Side-chain replacements in a minibinder against a RapZ C-terminal domain

The target was a bacterial RapZ C-terminal domain-containing protein.

Target sequence: MKQQITKLVAPESGPEKLSISIISFGFRNGIPPEADIVMDVRFLPNPYFIPGMRDKTGLDREVREFVSQQEPSRTFMKHFVNLLHFLIPQYQAEGKTYLSIAIGCTGGQHRSVSISCLLQEKLKADGCQVQLVHRDIPLGKGASGT

Starting binder sequence: MREELRRVVREAKEEADRMGLSYLKAAVYIYQAGVRAILSAGMEPFFTEEGSNELMRMIERVL

Modelled complex:
């Protein structure tokens, strides 16, 4: 019984570490060509239609809480993390040093950003090296315009 | 419900084979089909950690 042992995503004894890159994106702007895994989360409830959330992003706590509190989001996260625990050791055994996970919704600002943040938190807590990029979040005021 | 999910997993494996997907890409493909079925059909026993482990075991058996 190894109840006191810190959770590990990847084998500690492996000769090399796997760096994980999470990319949030919008399908309207195309799938990132560098992605090893593409995950479509458009089936999750869309915050765009909630009053006051349309012009926010998954970087805003209110949007992340809305997304994370939905049962489909919780179920997806349990299953996806479990899938990654299966995949990561096998990618490492193949000699892969970087794994790119792209998570997409329609516009790339609400659901994909929210889920990507949750995933980064979970994988970091499991001891993974994780970078996160939000490809389609506008940087300007009123950002998307179009 | 468990037998329905097994059928979804088997059918997804057959489709992945017809597409020529590699072992790990097939795993991702089958996973997506399984989770979509779980959520669309409201298969509540599979909303849990234990349910997610069971789905992974089903996938591993067909890979």
């Amino acid at each position: 019984m190894k109840q006191q042992i810190t959770k590990l995503v990847a084998p500690e004894s492996g000769p090399e570490k796997l760096s994980i890159s999470i990319i949030s994106f919008g399908f309207r702007n195309g799938i990132p060509p560098e992605a090893d895994i593409v995950m479509d989360v458009r089936f999750l409830p869309n915050p765009y239609f909630i009053p006051g959330m349309r012009d926010k992003t998954g970087l805003d706590r209110e949007v992340r809480e809305f997304v994370s509190q939905q049962e489909p989001s919780r179920t997806f996260m349990k299953h996806f993390v479990n899938l990654l625990h299966f995949l990561i050791p096998q990618y490492q055994a193949e000699g892969k040093t970087y794994l790119s996970i792209a998570i997409g919704c329609t516009g790339g600002q609400h659901r994909s950003v929210s889920i990507s943040c949750l995933l980064q938190e979970k994988l970091k807590a499991d001891g993974c090296q994780v970078q996160l990029v939000h490809r389609d979040i506008p940087l300007g005021k009123g950002a998307s315009g179009t | 419900m468990r037998e329905e999910l097994r059928r979804v997993v088997r059918e997804a494996k057959e489709e992945a084979d017809r597409m020529g997907l590699s072992y790990l890409k097939a795993a991702v493909y089958i996973y997506q089909a399984g989770v979509r079925a779980i959520l669309s059909a409201g298969m509540e026993p599979f909303f849990t950690e234990e349910g997610s482990n069971e789905l992974m075991r089903m996938i591993e058996r067909v890979l």

All structures and binding effects described here were computed, and none was measured.

The first design changed the binder's Tyr23 to Leu, Ile38 to Leu and Thr48 to Leu. Tyr23 had rested against the target's Phe86, while Ile38 only grazed its Thr75 and His79, and Thr48 its Lys78. Here the replacements sharply lowered predicted binding, and no reliable complex emerged. Losing the aromatic pairing with Phe86 may have mattered, though the three changes could not be separated.

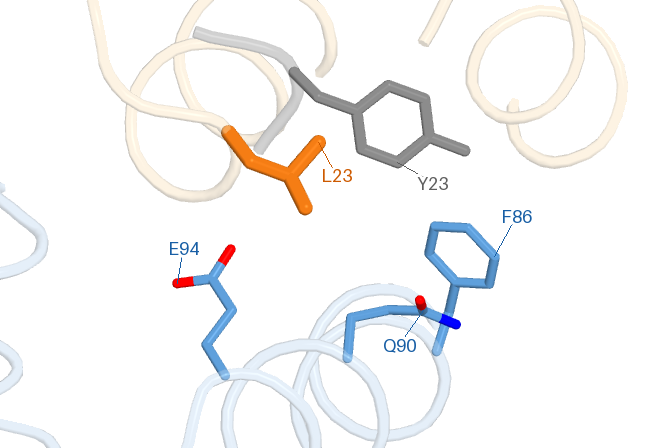
Tyr23 to Leu near the target's Phe86, Gln90 and Glu94, with the old side chain gray, the new one orange and target residues blue. The close-ups each come from a single predicted structure, whose polar contacts are dashed; the text counts only contacts that most of the models share.

The next design, also made from the starting binder, combined Arg7 to Glu, Leu24 to Asn, Leu55 to Phe and Glu60 to Lys. Arg7 had no lasting contact. Leu24 lay against the target's Leu87, Gln90 and Tyr91, Leu55 against its His79, and Glu60 against its Phe86. This variant performed better in the predictions and became the best design so far. Asn24 gave up Gln90 but hydrogen-bonded to the target's Glu94, while Phe55 and Lys60 kept their predecessors' partners and Glu7 stayed clear. The new bond, a broader ring against His79 or the reversed charge at 60 could each have contributed.

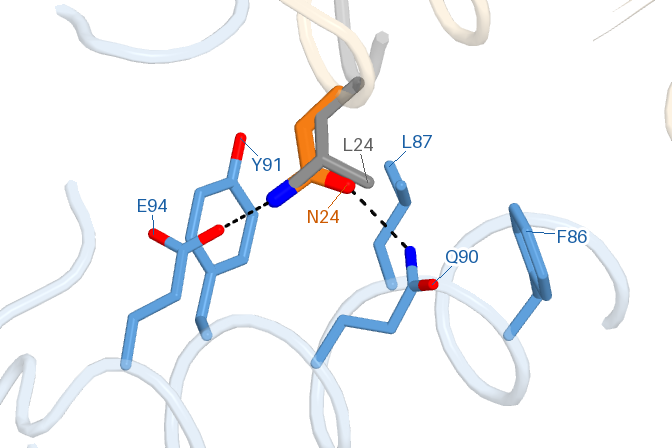
Leu24 to Asn, with the target's Leu87, Gln90, Tyr91 and Glu94.

On that background came Leu39 to Tyr, Phe46 to Leu, Glu49 to Asp and Met56 to Leu. Leu39 had nestled among the target's Phe43, Pro72 and Thr75, and the Phe46 backbone bonded to its His79. Glu49 brushed the target's Lys78, and Met56 covered its Leu83 and Phe86. The set appeared highly detrimental to predicted binding. Leu46 kept the backbone bond, Asp49 formed a salt bridge with Lys78 and Leu56 added the target's Asn82. However, Tyr39 retained only Pro72, and the binder's Arg36 lost its salt bridge to the target's Asp40. Tyrosine may have been too bulky for the leucine's niche.

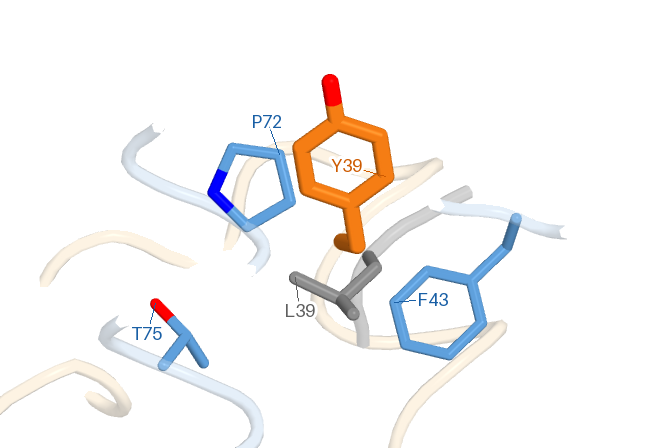
Leu39 to Tyr beside the target's Phe43, Pro72 and Thr75.

Another design took Val35 to Glu, Leu39 to Lys, Glu49 to His and Gly51 to Glu. Val35 had pressed on the target's His79 and Leu39 on its Phe43, Pro72 and Thr75; Glu49 and Gly51 merely skimmed its Lys78 and His79, respectively. Carrying these, the binder was predicted to bind far worse than the best design so far, with no dependable placement. Charges at 35 and 39 were plausible causes, since burying a charge strips away its water.

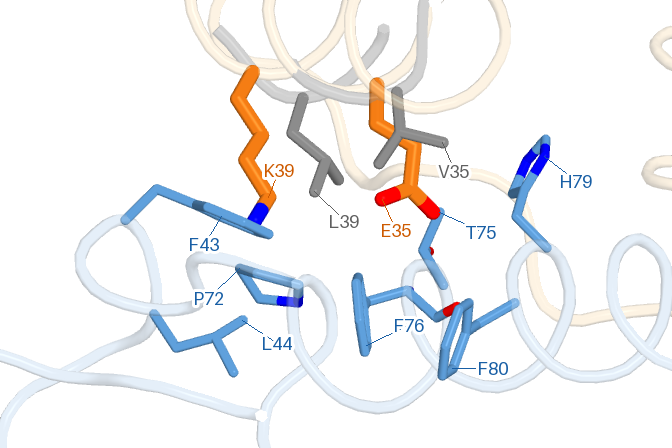
Leu39 to Lys and Val35 to Glu, laid onto the earlier design's pose, near the target's Phe43, Pro72, Phe76 and His79.

Next came Ala27 to Leu, Val28 to Thr and Leu39 to Met. Ala27 had sat just at the reach of the target's Leu83, Phe86 and Leu87, Val28 against its Ile37, and Leu39 in the niche by its Phe43. What came of this was a steep decline in predicted binding, and the pose was uncertain. Leucine at 27 might have crowded the helices apart, threonine brought a hydroxyl to a greasy contact, and methionine might have filled the niche less snugly.

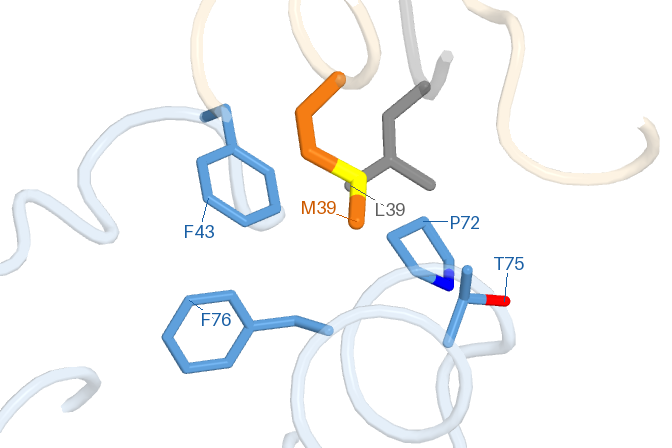
Leu39 to Met, with the target's Phe43, Pro72, Thr75 and Phe76.

The following design had Tyr23 to His, Tyr31 to Arg, Phe47 to Tyr and Asn53 to Phe. Tyr23 had touched the target's Phe86. Tyr31 lay among its Met39, His79, Phe80 and Leu83, bonding to the backbone of its Phe76 and Phe80. Phe47 met the target's Glu71 and Thr75 and made a backbone bond to its Lys78, while Asn53 bonded to its Asn82. Here the replacements greatly lowered predicted binding and left no trustworthy pose. I suspected Arg31 most, because it put a charge into a largely nonpolar pocket.

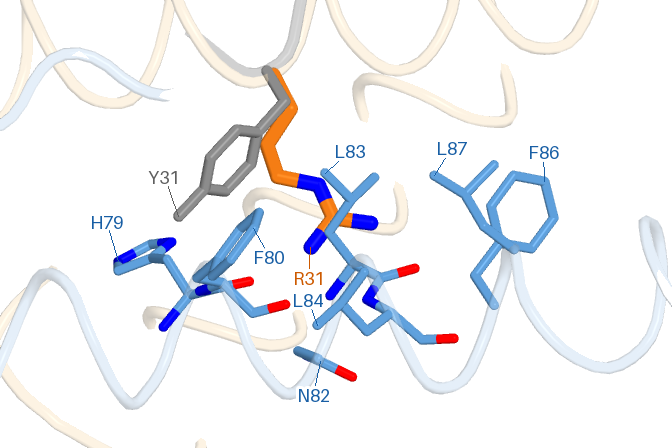
Tyr31 to Arg, laid onto the earlier design's pose, by the target's His79, Phe80 and Leu83.

Then came Arg36 to Lys, Leu39 to Val, Phe46 to Met and Lys60 to Gln. The old residues had supplied, in order, the salt bridge to the target's Asp40, the packing around its Phe43, the backbone bond to its His79 and a contact with its Phe86. Against the target, this variant performed worse in the predictions than the best design so far. Met46 and Gln60 kept their contacts, and the binder's Ser52 gained the target's Lys78. But Lys36 held no steady partner and Val39 no longer reached the target's Thr75, so shorter side chains may have cost something at both sites.

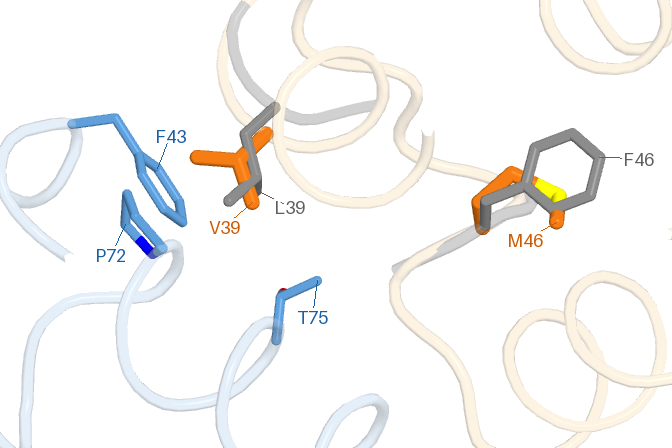
Leu39 to Val and Phe46 to Met, with the target's Phe43, Pro72 and Thr75.

A single replacement, Lys60 to Glu, restored the starting residue where lysine had leaned on the target's Phe86. It appeared detrimental to predicted binding. Glu60 still touched Phe86, while the binder's Ser52 lost its backbone bond to the target's Asn82. The contacts did not clearly explain this, but an aromatic face generally suits a positive charge better than a negative one, and Lys60 probably accounted for some of the earlier gain.

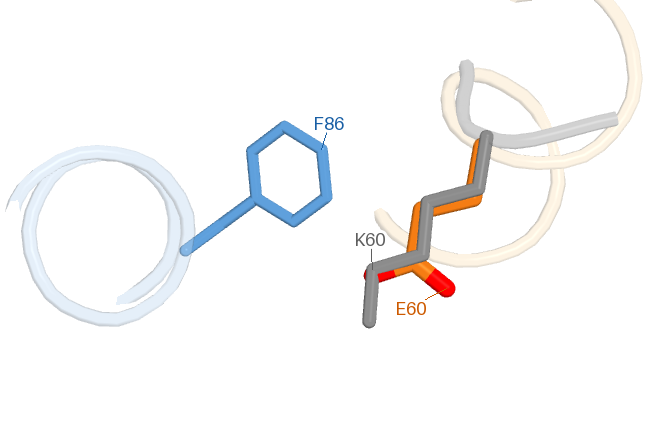
Lys60 to Glu beside the target's Phe86.

The next design combined Phe47 to Lys, Ser52 to Val and Asn53 to Gln. Phe47 had lain on the target's Glu71 and Thr75, Ser52 touched its His79, and both Ser52 and Asn53 hydrogen-bonded to its Asn82. Carrying these, the binder was expected to bind about like the best design so far, which was retained. Lys47 kept the old contacts and added a salt bridge to Glu71. Val52 traded hydrogen bonds for packing against the target's Lys78 and Asn82, and Gln53 still bonded to Asn82. Gains and losses may have cancelled.

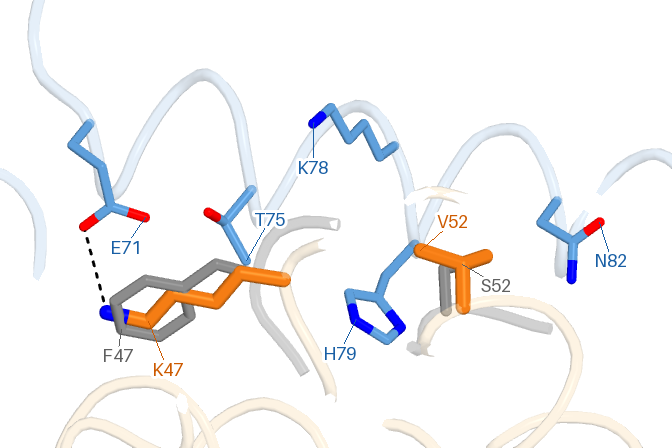
Phe47 to Lys and Ser52 to Val, with the target's Glu71, Thr75, Lys78, His79 and Asn82.

Ser52 to Pro was tried alone, at the third-helix residue that touched the target's His79 and bonded to its Asn82. The result was a decline in predicted binding. Pro52 packed against the target's Lys78, His79 and Asn82, keeping the backbone bond but not the side-chain one. The binder's Glu49 gained a salt bridge to Lys78, while its Phe47 lost the backbone bond to that residue. Proline's rigid ring probably disturbed the helix and the preceding loop.

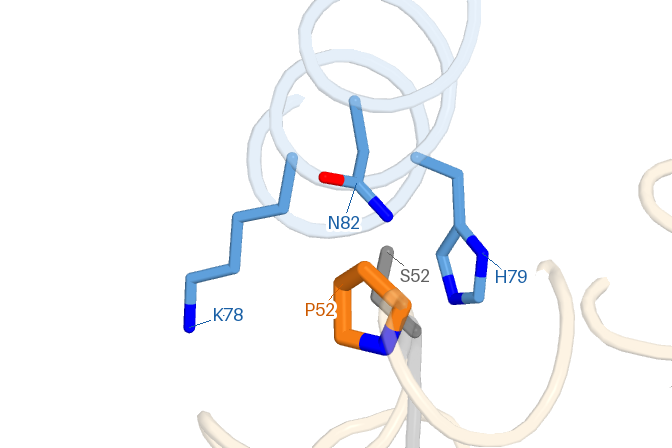
Ser52 to Pro, with the target's Lys78, His79 and Asn82.

Val35 to Glu returned, now with Phe46 to Asn and Gly51 to Ala. All three old residues had met the target's His79: Val35 by packing, Phe46 through its backbone and Gly51 only faintly. Here the replacements severely lowered predicted binding, and the binder found no convincing position. Both designs with Glu35 had now lost the pose, which suggested a poorly tolerated buried carboxylate, although it was never tested alone.

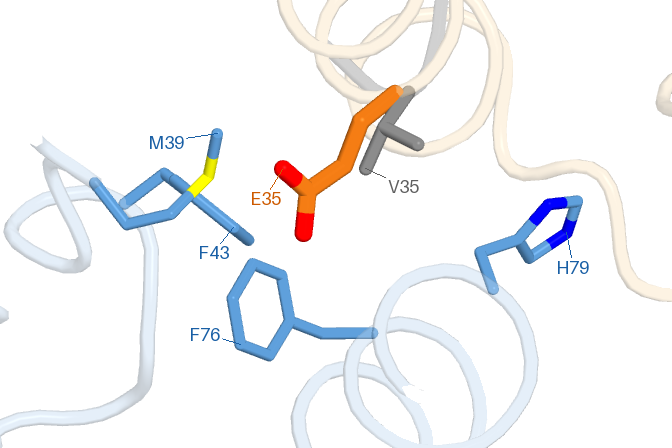
Val35 to Glu, laid onto the earlier design's pose, near the target's Met39, Phe43, Phe76 and His79.

Another design made Val9 to Leu, Asn24 to Leu and Phe47 to Tyr. Val9 had no regular target contact. Asn24 touched the target's Leu87 and Tyr91 and bonded to its Glu94, and Phe47 lay on its Glu71 and Thr75. This variant performed better in the predictions and became the best design so far. Leu24 exchanged the Glu94 bond for renewed packing on the target's Gln90, Tyr47 kept phenylalanine's contacts, and Leu9 remained away from the interface. No single replacement could be credited, but Asn24 was evidently dispensable, and Tyr47 was unlikely to have caused the earlier loss of pose.

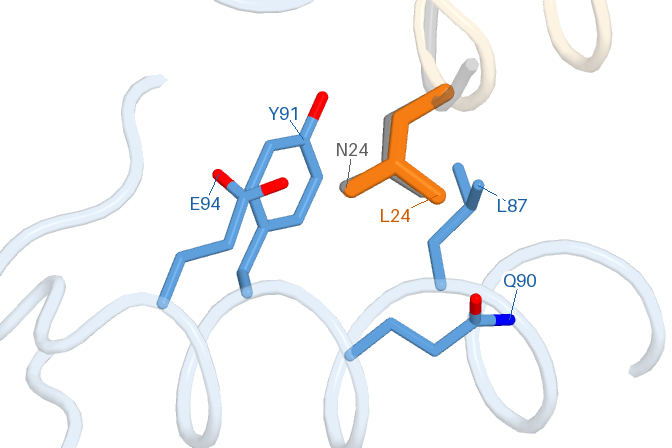
Asn24 to Leu, with the target's Leu87, Gln90, Tyr91 and Glu94.

On this new background, Leu39 to Ile revisited the residue lodged among the target's Phe43, Pro72 and Thr75. It appeared inconsequential for predicted binding and was not carried forward. Ile39 kept those partners and reached the target's Phe76, as did the binder's Val35, while its Ser52 added packing on the target's Lys78 and a bond to His79. The extra contacts brought no evident benefit; the niche seemed content with a branched hydrophobe of leucine's size.

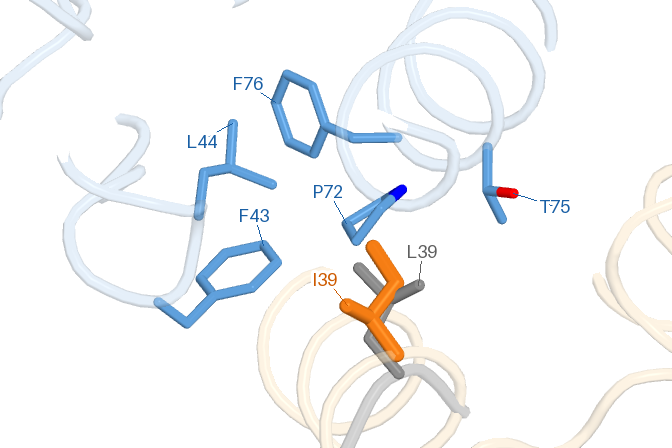
Leu39 to Ile, with the target's Phe43, Pro72, Thr75 and Phe76.

Phe46 to Arg altered the loop residue whose backbone bonded to the target's His79. Carrying it, the binder was predicted to bind worse than the best design so far. Arg46 lost that bond and hardly met His79. The binder's Tyr47 picked up the target's Arg74, and its Ser52 switched from packing on His79 to bonding with it. The phenyl ring may have helped shape the loop, consistent with the poorer predictions for designs carrying Leu, Met or Asn there.

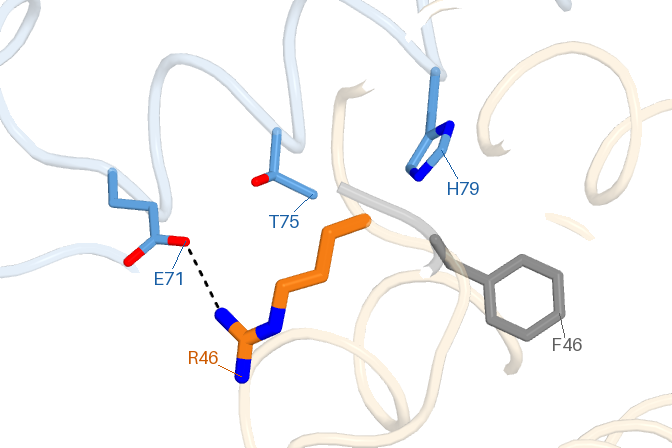
Phe46 to Arg near the target's Glu71, Thr75 and His79.

Next came Lys25 to His, Val35 to Thr, Tyr47 to His and Phe55 to Thr. Lys25 had grazed the target's Asp36, Val35 and Phe55 both pressed on its His79, and Tyr47 covered its Glu71 and Thr75. The outcome was a large decline in predicted binding. His25 remained marginal, and the binder's Ser52 gained the target's Lys78. Thr35 nearly lost His79, Thr55 still touched it, and His47 bonded to Thr75 but left Glu71. Thinning the nonpolar cover around His79 was a likely cause.

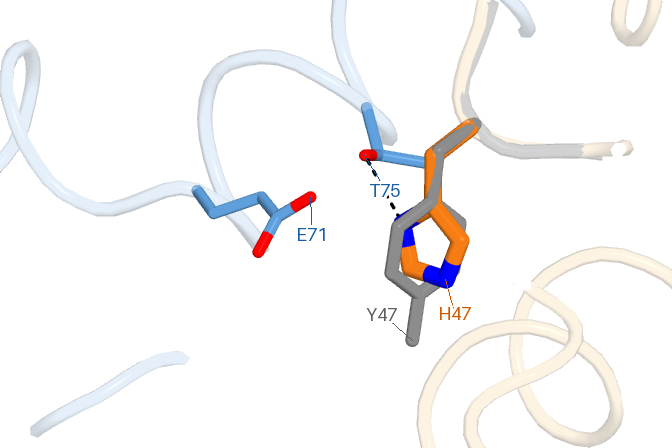
Tyr47 to His, with the target's Glu71 and Thr75.

Ser52 to Ala removed the hydroxyl from the residue that touched the target's His79 and bonded to its Asn82. Here the replacement kept predicted binding about steady, and serine was retained. Ala52 held only the His79 contact, the binder's Met56 lost Asn82, and its Tyr31 gained a bond to the backbone of the target's Phe76. Together with the valine variant, this suggested that serine's hydrogen bonds were worth little, and that proline's problem had been its geometry.

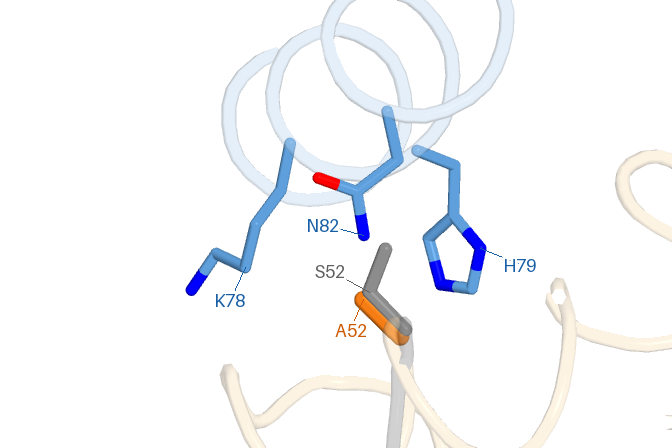
Ser52 to Ala, with the target's Lys78, His79 and Asn82.

Tyr31 to Phe removed another hydroxyl, from the ring that lay among the target's Met39, His79, Phe80 and Leu83 and bonded to the Phe80 backbone. Against the target, this variant performed far better in the predictions than the best design so far, and replaced it. Phe31 lost the bond, kept the packing and added the target's Phe76. The binder's Val35 also reached Phe76, and its Ser52 gained packing on the target's Lys78 and a bond to His79. Since Ile39 had produced those same secondary contacts without benefit, the gain probably arose in the pocket itself. A helical backbone already has its own hydrogen bonds, so it may have offered little return for burying a hydroxyl.

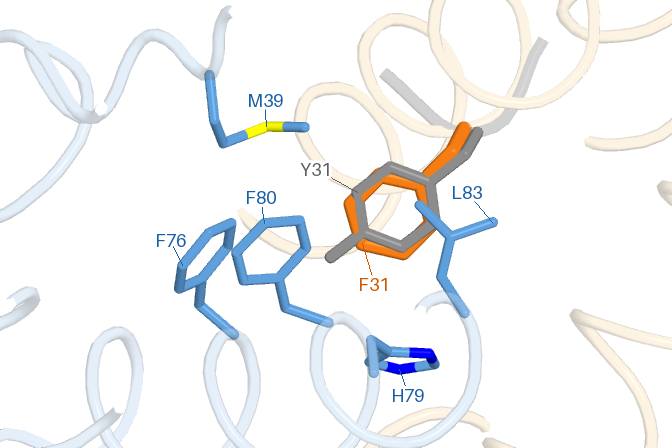
Tyr31 to Phe, with the target's Met39, Phe76, His79, Phe80 and Leu83.

That design was the best overall, with a confidently modelled interface and predicted binding far better than the start. It carried Arg7 to Glu, Val9 to Leu, Tyr31 to Phe, Phe47 to Tyr, Leu55 to Phe and Glu60 to Lys.

Final binder sequence: MREELREVLREAKEEADRMGLSYLKAAVYIFQAGVRAILSAGMEPFYTEEGSNEFMRMIKRVL

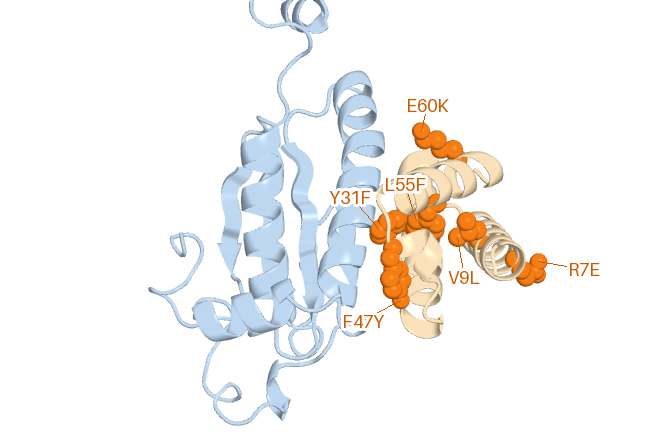
The whole final complex, with the target pale blue, the binder pale orange and the side chains that differ from the start as orange spheres.

For this target, the predictions favored a nonpolar stripe along the binder's second helix. Its center was Phe31, in the target's pocket of Met39, Phe76, His79, Phe80 and Leu83. Flanking it were Leu24 by the target's Leu87 and Tyr91, Val28 on its Ile37, Val35 on its His79, and Leu or Ile at 39 by its Phe43. They also favored keeping Phe46 in the binder's loop, Phe55 against the target's His79, and Tyr23, Met56 and Lys60 around its Phe86, although of these only Phe46 and Lys60 were tested singly. Binder positions 47, 52 and 53 allowed some variety.

The predictions disfavored a hydroxyl at binder position 31, arginine at 46, proline at 52 and glutamate at 60. Less certainly, since the replacements came in groups, they argued against charge at 31, polar residues at 35, and charged, bulkier, shorter or unbranched residues at 39. Overall, close nonpolar fit was a better guide to predicted binding than added hydrogen bonds or salt bridges.